# Minibinder variants against a Roseateles blue copper domain protein

The target is a blue (type 1) copper domain-containing protein from an unclassified Roseateles, and the sequence used may be just one domain of it.

Target sequence: MSRSNFPALSLLLALLCAPAAWAHGNHVHAQRNAAGPFPVEQLEAGIPGNPRKMQRTWLLELGDDERFEPAQLSIPLGSTVRLVISNSGSRPHEWALGTPAALKAMAEERRQRGKPLEDSVHVFTIAPGDKEEVVWEFNRPGTLHMQCLDPAHAGKGQPGRILVQPKP

Starting 68-residue minibinder: MYEFEDEDGNVLIILYRGSRRYYAQVYVKEDDDYVPAAYLRLSRDEFDDLVDRLRRRFRYRFRRFRRR

Computed backbone of the complex, before any changes:
């Protein structure tokens, strides 16, 4: 057995999970379940990026009209960028990033569940007046979308668009 | 930003402060490269607790650099 990933991964999981046993009767222990860890895998939309390699920050606003400002980003293939999404509206937004096909599938799953999808690296809820961020590596070319998955918001706006293209 | 690495260099953890929360990214070594494995969104208290735990068990690498 090499000393590769197995023992180190077990130690890491223990470190990440230990806060759940912390019971001093305040909000700290309840927040552990929302913190992750979220598994990371390569998606058609990309993968969480290394914050040391961040090249740019995009500030995105999403309001009650279900529209992003700016509505479209152009990102060079292979870039790692920071997306900061502000909810300027009065209702929560269930933000998700993916290919158009993946978002269609996620929206269908959301309707079937009757409640928000589980949080992940590319799916999360942003409270009214609040923001959230993700550092993302766009390592797959094509067109990606961003949108709120809440069925009550369906049909009111247009998804945000991210064009991922090789440099000329 | 904090960087922790286990003794054998098989796990790298990068922890940083973001615009709203604190974050941690976990990498595992595969074929001489670090591959992303897990992601965490942390409150300040969770971040401080995690840093304290990592300092006890991992090689601490502190690196401060300024963004332009």
């Amino acid at each position: 057995m090499s000393r590769s990933n197995f023992p180190a991964l077990s130690l890491l999981l223990a470190l990440l999970c230990a806060p759940a046993a912390w019971a001093h009767g305040n909000h700290v222990h309840a927040q552990r379940n929302a913190a992750g860890p979220f598994p990371v895998e390569q998606l058609e939309a990309g993968i969480p990026g290394n914050p040391r390699k961040m090249q740019r920050t995009w500030l995105l606003e999403l309001g009650d009209d279900e529209r992003f400002e700016p509505a479209q980003l152009s990102i060079p293939l292979g870039s790692t960028v920071r997306l900061v999404i502000s909810n300027s509206g009065s209702r929560p937004h269930e933000w998700a990033l993916g290919t158009p096909a993946a978002l269609k599938a996620m929206a269908e799953e959301r309707r079937q569940r009757g409640k928000p999808l589980e949080d992940s690296v590319h799916v999360f809820t942003i409270a009214p007046g609040d923001k959230e961020e993700v550092v993302w590596e766009f390592n797959r070319p094509g067109t990606l979308h961003m949108q709120c998955l809440d069925p009550a918001h369906a049909g009111k706006g247009q998804p945000g668009r991210i064009l991922v293209q090789p440099k000329p | 930003m904090y960087e922790f690495e286990d003794e054998d260099g098989n796990v790298l953890i990068i922890l940083y402060r973001g615009s709203r929360r604190y974050y941690a990214q976990v990498y595992v070594k595969e074929d001489d490269d670090y591959v992303p494995a897990a992601y965490l969104r942390l409150s300040r208290d969770e971040f401080d607790d995690l840093v304290d735990r990592l300092r006890r068990r991992f090689r601490y690498r502190f690196r401060r650099f300024r963004r332009r």

The site spans the target's leucine-rich N-terminal helix, an extended stretch around Phe38 and Val40, a patch at Pro51 and Arg52, and an acidic surface around Asp130, Glu132 and Glu133. All structures and binding effects here are computed estimates, still to be tested by experiment.

Each variant is compared with the parent, the best design up to that point. Replacements are always in the binder.

## Gly18Ser + Ala38Tyr

The modelled interaction gets weaker, and the starting design remains the parent. Both positions originally make only glancing contact. Ser18 now hydrogen-bonds to target Glu132, and Tyr38 rests on target Pro37 and Pro39. However, the pose shifts and binder Ser19 loses a hydrogen bond to target Glu133, so losses elsewhere may outweigh the gains.

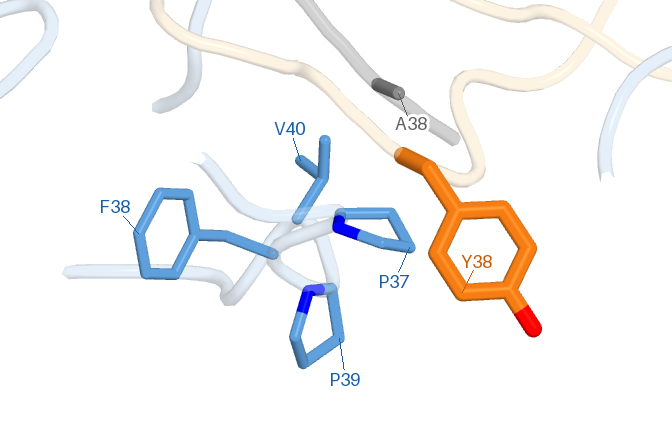
Ala38Tyr beside target Pro37, Phe38, Pro39 and Val40, with the old side chain gray, the new one orange and target residues blue. These views use one predicted model apiece and draw its polar contacts as dashes; a bond that most other predictions lack is treated as absent in the text.

## Glu3Gly + Ala37Trp + Tyr39Ala

This variant is set aside, with a much weaker modelled interaction. Gly3 gives up a salt bridge to target Arg52, and Ala39 keeps its backbone hydrogen bond but no longer reaches target Val121. Trp37 finds the target's helix leucines, apparently without making up for the two trimmed side chains.

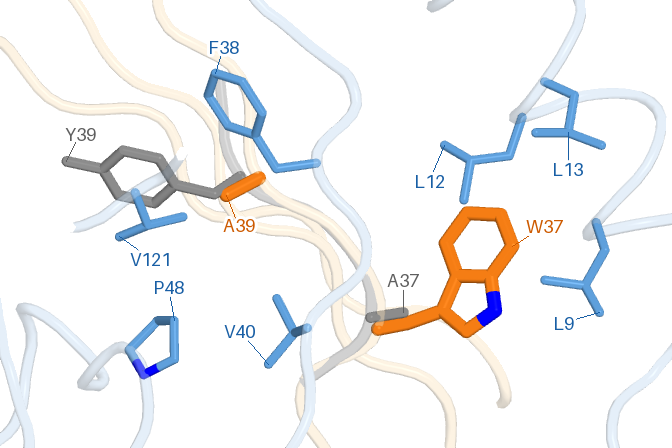
Tyr39Ala and Ala37Trp with target Leu9, Leu12, Leu13, Phe38, Val40 and Val121.

## Asn10Glu + Tyr27Phe

The modelled interaction is about the same, so the parent stays. Phe27 settles against target Asn50, which the tyrosine only brushes, while Glu10 has no lasting contact. The tyrosine's hydroxyl seems dispensable.

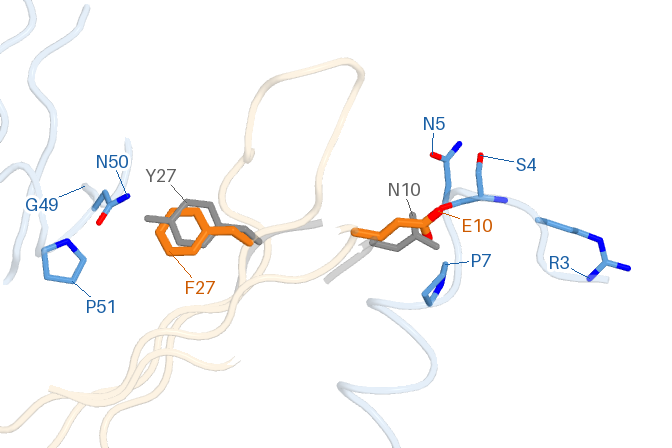
Tyr27Phe and Asn10Glu near target Asn5, Gly49, Asn50 and Pro51.

## Tyr16Ile + Pro36Val + Asp49Tyr

The modelled interaction gets much weaker, and the variant is dropped. No reliable binding arrangement emerges. In the parent, Tyr16 lies against target Pro51, while Pro36 and Asp49 only graze the target. Losing the aromatic ring or the proline's backbone constraint could matter, but the effects cannot be separated.

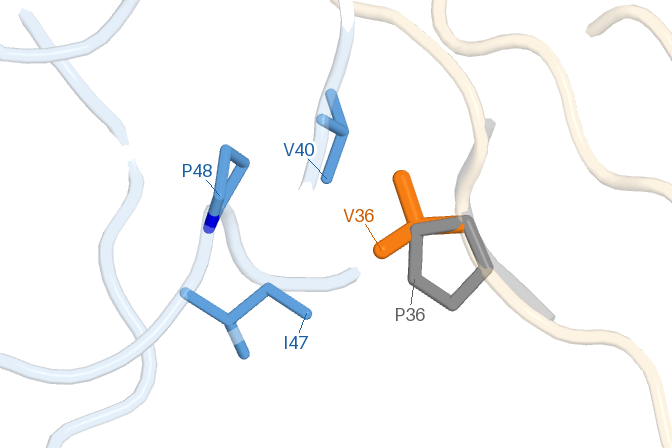
Pro36Val, laid onto the parent's pose, beside target Val40, Ile47 and Pro48.

## Tyr39Phe + Arg41Asp + Ser43Ala

A much weaker modelled interaction rules this variant out, and its placement is uncertain. The parent's Tyr39 contacts target Val121, and Ser43 has no steady partner. Arg41 lies against target Phe38 and Phe124 and hydrogen-bonds to the backbone of Ser120 and Val121. A short, negative aspartate is unlikely to do that job, making it the leading suspect.

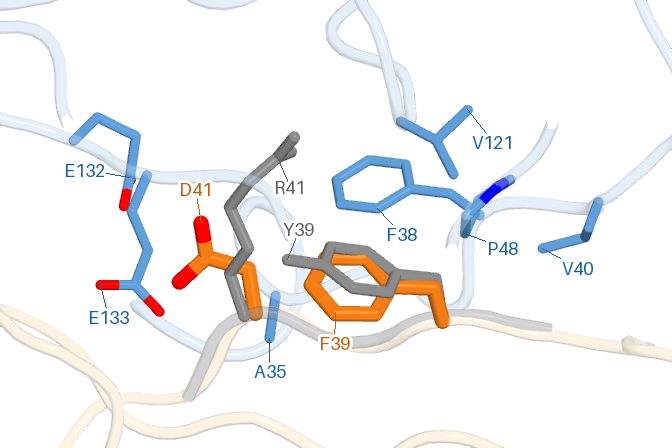
Tyr39Phe and Arg41Asp, laid onto the parent's pose, near target Ala35, Phe38, Val40 and Val121.

## Met1Lys + Glu3Phe + Phe58Pro

The modelled interaction weakens, and the parent is kept. Lys1 loses methionine's packing against target Pro51 and Arg52, Phe3 cannot form the salt bridge to that arginine, and Pro58 loses a faint contact with target Leu15. Removing an acid and adding a base probably suits this positive patch poorly.

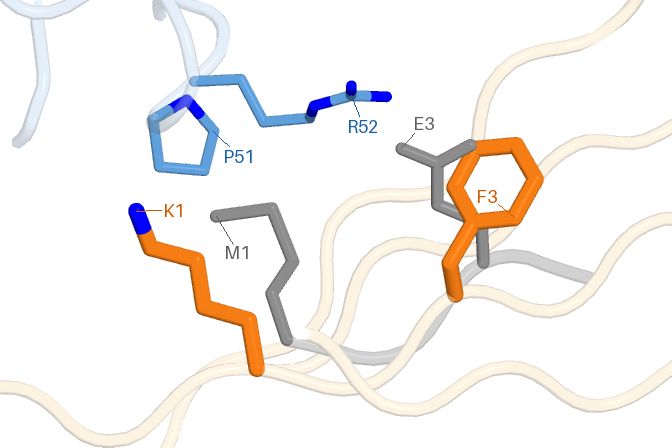
Met1Lys and Glu3Phe beside target Pro51 and Arg52.

## Asn10Asp + Tyr23Arg + Phe65Tyr

The modelled interaction gets stronger, and this variant becomes the parent. Tyr23's hydrogen bond to target Glu132 gives way to one from Arg23 to the backbone of target Glu133, placing a positive charge near the acidic surface. Tyr65 meets target Met54, while Asp10 has no steady contact. The pose also shifts, with binder Glu5 now pairing with target Arg52 and binder Tyr16 moving onto target Glu133. No single replacement can take the credit.

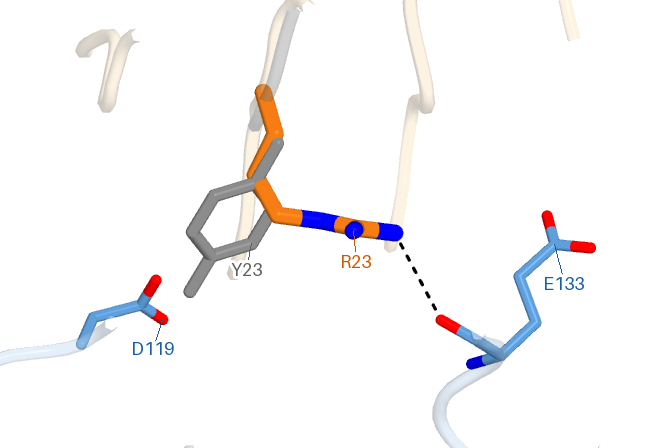
Tyr23Arg near target Asp119 and Glu133, with the old binder laid onto the new pose.

## Asp10Glu + Tyr27Phe + Leu50Phe

All three replacements are carried forward, as the modelled interaction strengthens. The contacts do not explain why. Phe27 stays against target Gly49 and Asn50 but loses the tyrosine's hydrogen bond, Phe50 lacks leucine's contact with target Leu16, and position 10 remains unengaged. Glu10 and Phe27 together made no clear difference earlier, which points tentatively to Phe50 or the changed background.

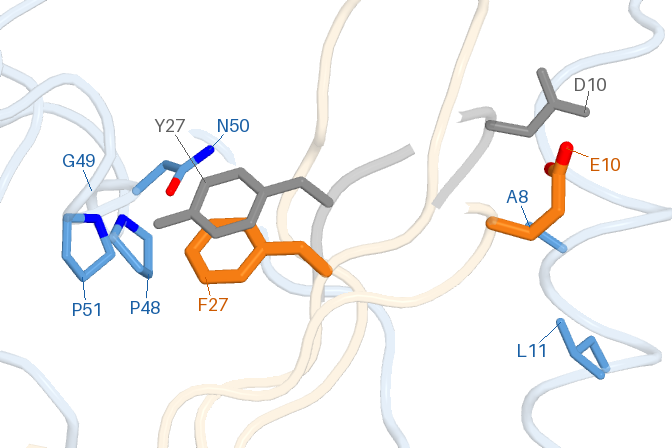
Tyr27Phe and Asp10Glu with target Ala8, Leu11, Gly49 and Asn50.

## Met1Asp + Glu10Trp + Ile14Leu

Here the modelled interaction is much weaker, and the parent stands. The pose shifts, and Asp1 trades packing on target Pro51 for a position near target Glu133, where the like charges probably repel. Leu14 keeps isoleucine's contact with target Pro51. Trp10 reaches the target's Met1 and Pro7, which does not rescue the variant.

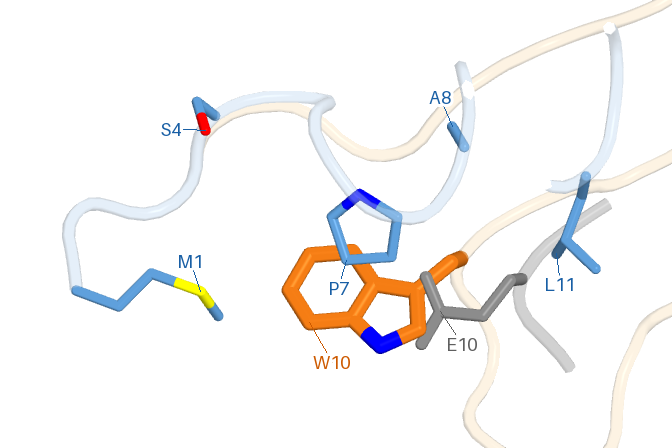
Glu10Trp near target Met1, Ser4, Pro7, Ala8 and Leu11.

## Glu30Lys + Ala37Gly

The modelled interaction holds roughly level, and neither replacement is kept. The pose shifts, but both positions merely go from slight contact to no steady contact, suggesting that these side chains contribute little in the parent.

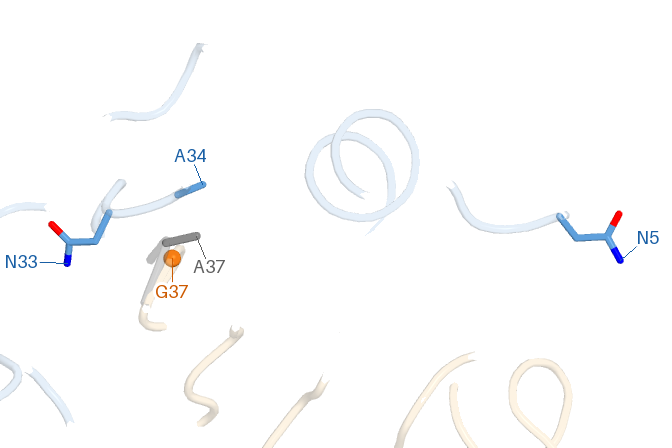
Ala37Gly with target Asn5, Asn33 and Ala34.

## Ile13Lys + Tyr34Leu + Phe58Asp

The modelled interaction becomes much weaker, with no dependable pose, and the variant is discarded. None of the original residues has firm target contact in the parent, so the interface offers little explanation. Putting charges at two hydrophobic positions may disturb the binder's own fold.

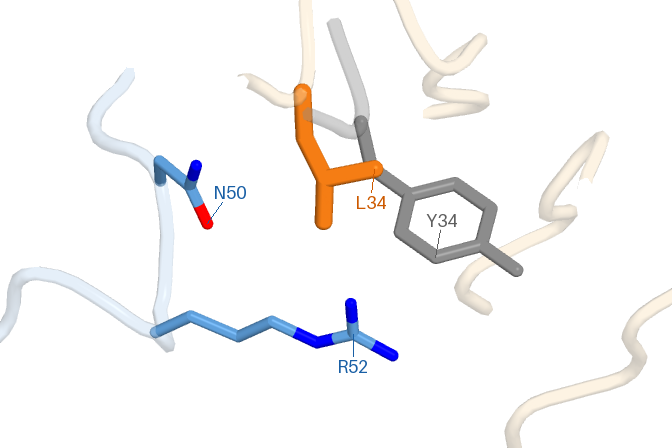
Tyr34Leu beside target Asn50 and Arg52.

## Met1Phe + Glu5Leu + Lys29Ala

A weaker modelled interaction leaves the parent in place. Phe1 preserves the contact with target Pro51, and position 29 has no steady partner before or after. Leu5 cannot keep glutamate's salt bridge to target Arg52, a plausible cause, although the pose also shifts.

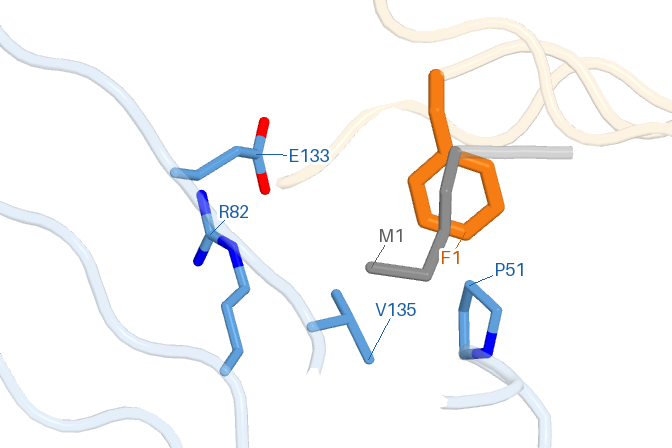
Met1Phe with target Pro51, Arg82, Glu133 and Val135.

## Val11Asp + Arg21Lys + Tyr65His

The modelled interaction gets much weaker, so these replacements go no further. In a shifted pose, Asp11 puts a charge against target Ala8 and Leu12, on the nonpolar helix where valine contacts Leu11. Lys21 keeps arginine's salt bridge to target Asp119 but loses the one to Glu132, along with packing on Phe124. His65 loses contact with target Pro51. Each could contribute.

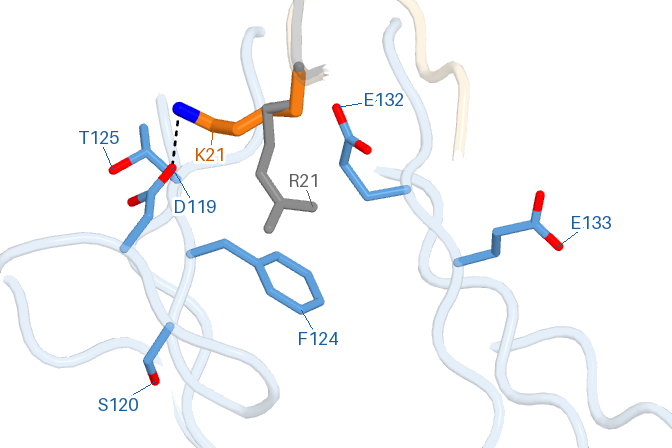
Arg21Lys among target Asp119, Phe124, Thr125 and Glu132.

## Ala37Val + Ala38Tyr

The modelled interaction grows stronger, making this the new parent. Both alanines only skim the target. Val37 restores a backbone hydrogen bond to target Val40, perhaps because valine favors a strand conformation, and Tyr38 covers target Pro37 and Pro39, as aromatic rings often do with prolines. Tyr38 makes the same contacts in the weaker Gly18Ser combination, so any benefit appears to depend on context.

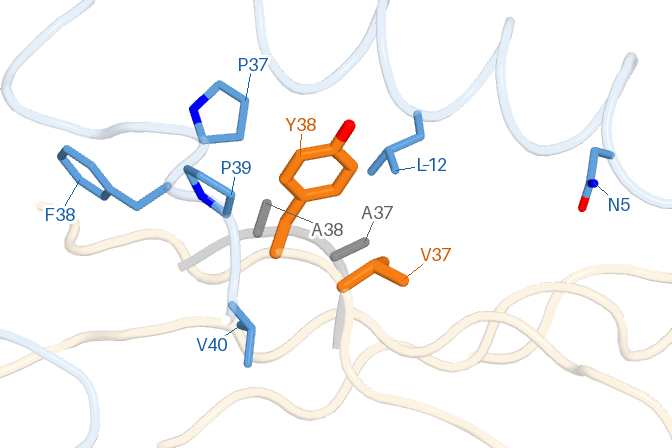
Ala38Tyr and Ala37Val along target Pro37, Phe38, Pro39 and Val40.

## Leu12Ile + Tyr65Trp

There is no clear change in the modelled interaction, and the parent is retained. Ile12 contacts target Arg52 as leucine does. Trp65 keeps the contact with target Met54 but not Pro51, and the larger ring brings no evident advantage.

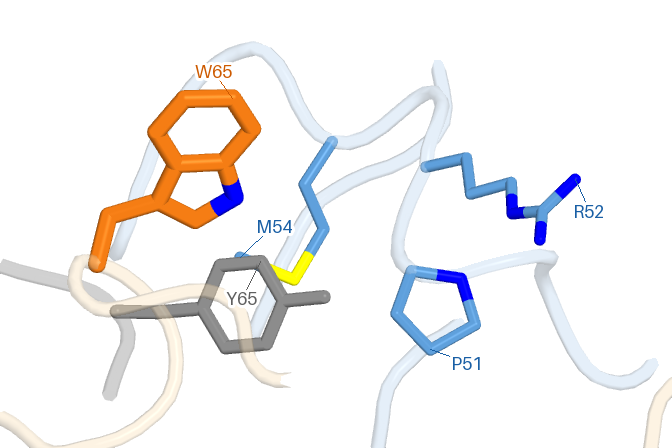
Tyr65Trp beside target Pro51, Arg52 and Met54.

## Tyr16His + Ser19Lys

The modelled interaction gets weaker, and the pair is not adopted. Lys19 turns a hydrogen bond to target Asp130 into a salt bridge. However, His16 loses tyrosine's packing on target Glu133 and Val135, and binder Arg21 loses its salt bridge to target Asp119. These losses may exceed the value of the new charge pair.

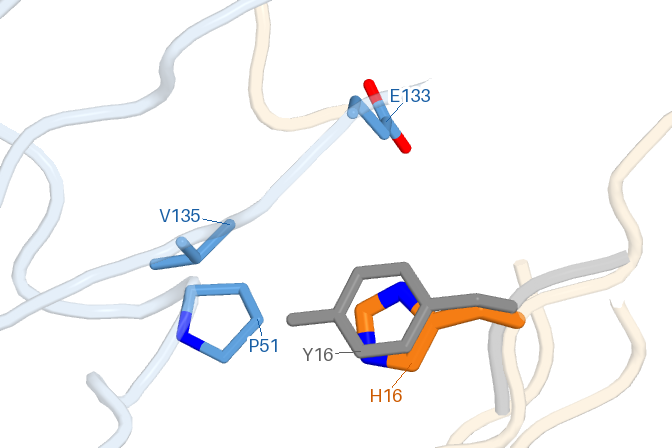
Tyr16His near target Pro51, Glu133 and Val135.

## Pro36Asn + Arg41Leu + Arg53Met

With a much weaker modelled interaction, this variant is dropped. The pose shifts, and Asn36 keeps target Val40 but loses Ile47 and Pro48. Leu41 still lies against target Phe38 and Asp119, without arginine's hydrogen bonds or its salt bridge to Glu118. Met53 sits elsewhere on the target helix and loses the hydrogen bond to Ala18's backbone. Nonpolar packing seems a poor substitute for these polar links.

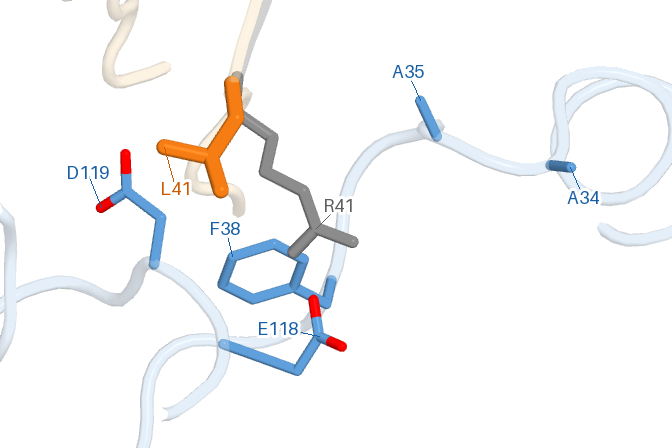
Arg41Leu among target Ala34, Ala35, Phe38, Glu118 and Asp119.

## Glu5Trp + Gln25Met + Tyr39Leu

The modelled interaction weakens, and the parent carries on. Trp5 forfeits the salt bridge to target Arg52. Leu39 keeps its backbone hydrogen bond and its contact with target Val121, but loses tyrosine's packing on Phe38 and Ser120. Met25 adds target Gly49 to glutamine's contact with Pro48, apparently too little to compensate in the shifted pose.

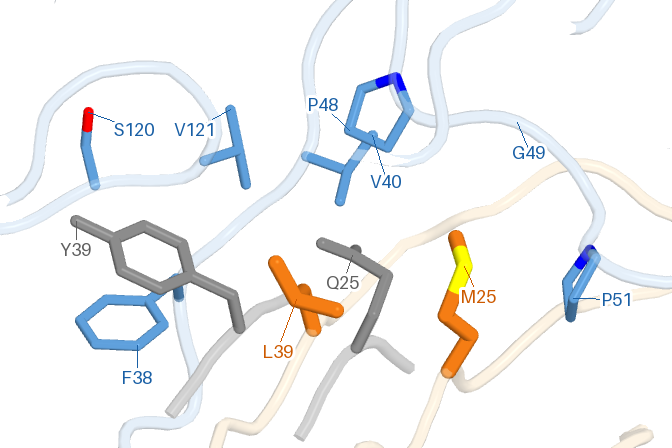
Tyr39Leu and Gln25Met with target Phe38, Pro48, Gly49, Ser120 and Val121.

## Arg23Pro + Phe27Pro + Tyr34His

The modelled interaction is much weaker, no trustworthy pose is found, and the parent stays. In the parent, Arg23 bonds to the backbone of target Glu133, Phe27 lies on target Gly49 and Asn50, and Tyr34 makes only slight contact. Both prolines fall in one binder strand and, lacking a backbone NH, probably disrupt the sheet.

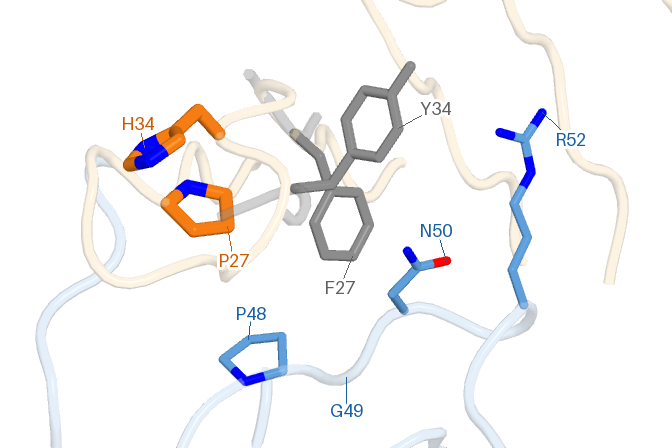
Phe27Pro and Tyr34His, laid onto the parent's pose, near target Pro48, Gly49, Asn50 and Arg52.

## Final design

The best design is the Ala37Val + Ala38Tyr variant. Relative to the start, it carries Asn10Glu + Tyr23Arg + Tyr27Phe + Ala37Val + Ala38Tyr + Leu50Phe + Phe65Tyr. Its modelled interaction is much stronger, and its interface is predicted with confidence.

Final sequence: MYEFEDEDGEVLIILYRGSRRYRAQVFVKEDDDYVPVYYLRLSRDEFDDFVDRLRRRFRYRFRRYRRR

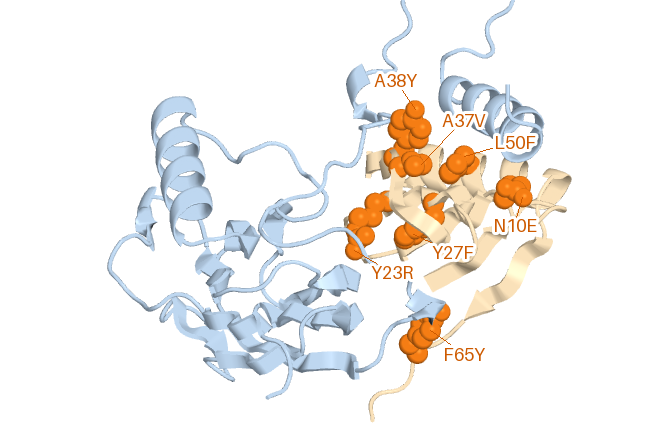
The whole final complex, with the target pale blue, the binder pale orange and side chains that differ from the start as orange spheres.

## What this target wants from a binder

Every variant combines replacements, so preferences at single positions are inferences. The predictions favor a binder strand whose residues 37, 39 and 41 hydrogen-bond to the backbone of target Val40, Phe38 and Ala35. Along it they favor Pro36, Val37, tyrosines at 38 and 39 for broad packing, and Arg41 to combine packing with polar contacts.

They also favor complementary charges: binder Glu3 and Glu5 against target Arg52, and binder arginines at 20, 21 and 23 toward the surface bearing target Asp119, Asp130, Glu132 and Glu133. Binder Tyr16, Phe27 and Tyr65 supply aromatic packing. Nonpolar binder residues such as Val11, Val26, Leu40 and Phe50 meet the target helix, where binder Arg53 adds a hydrogen bond.

The predictions argue against removing the acids that face target Arg52, replacing binder Arg21 or Arg41, shrinking binder Tyr16 or Tyr39, charging hydrophobic positions or Met1, and putting prolines in the binder's third strand. A new contact often fails to pay off when established ones are lost with it.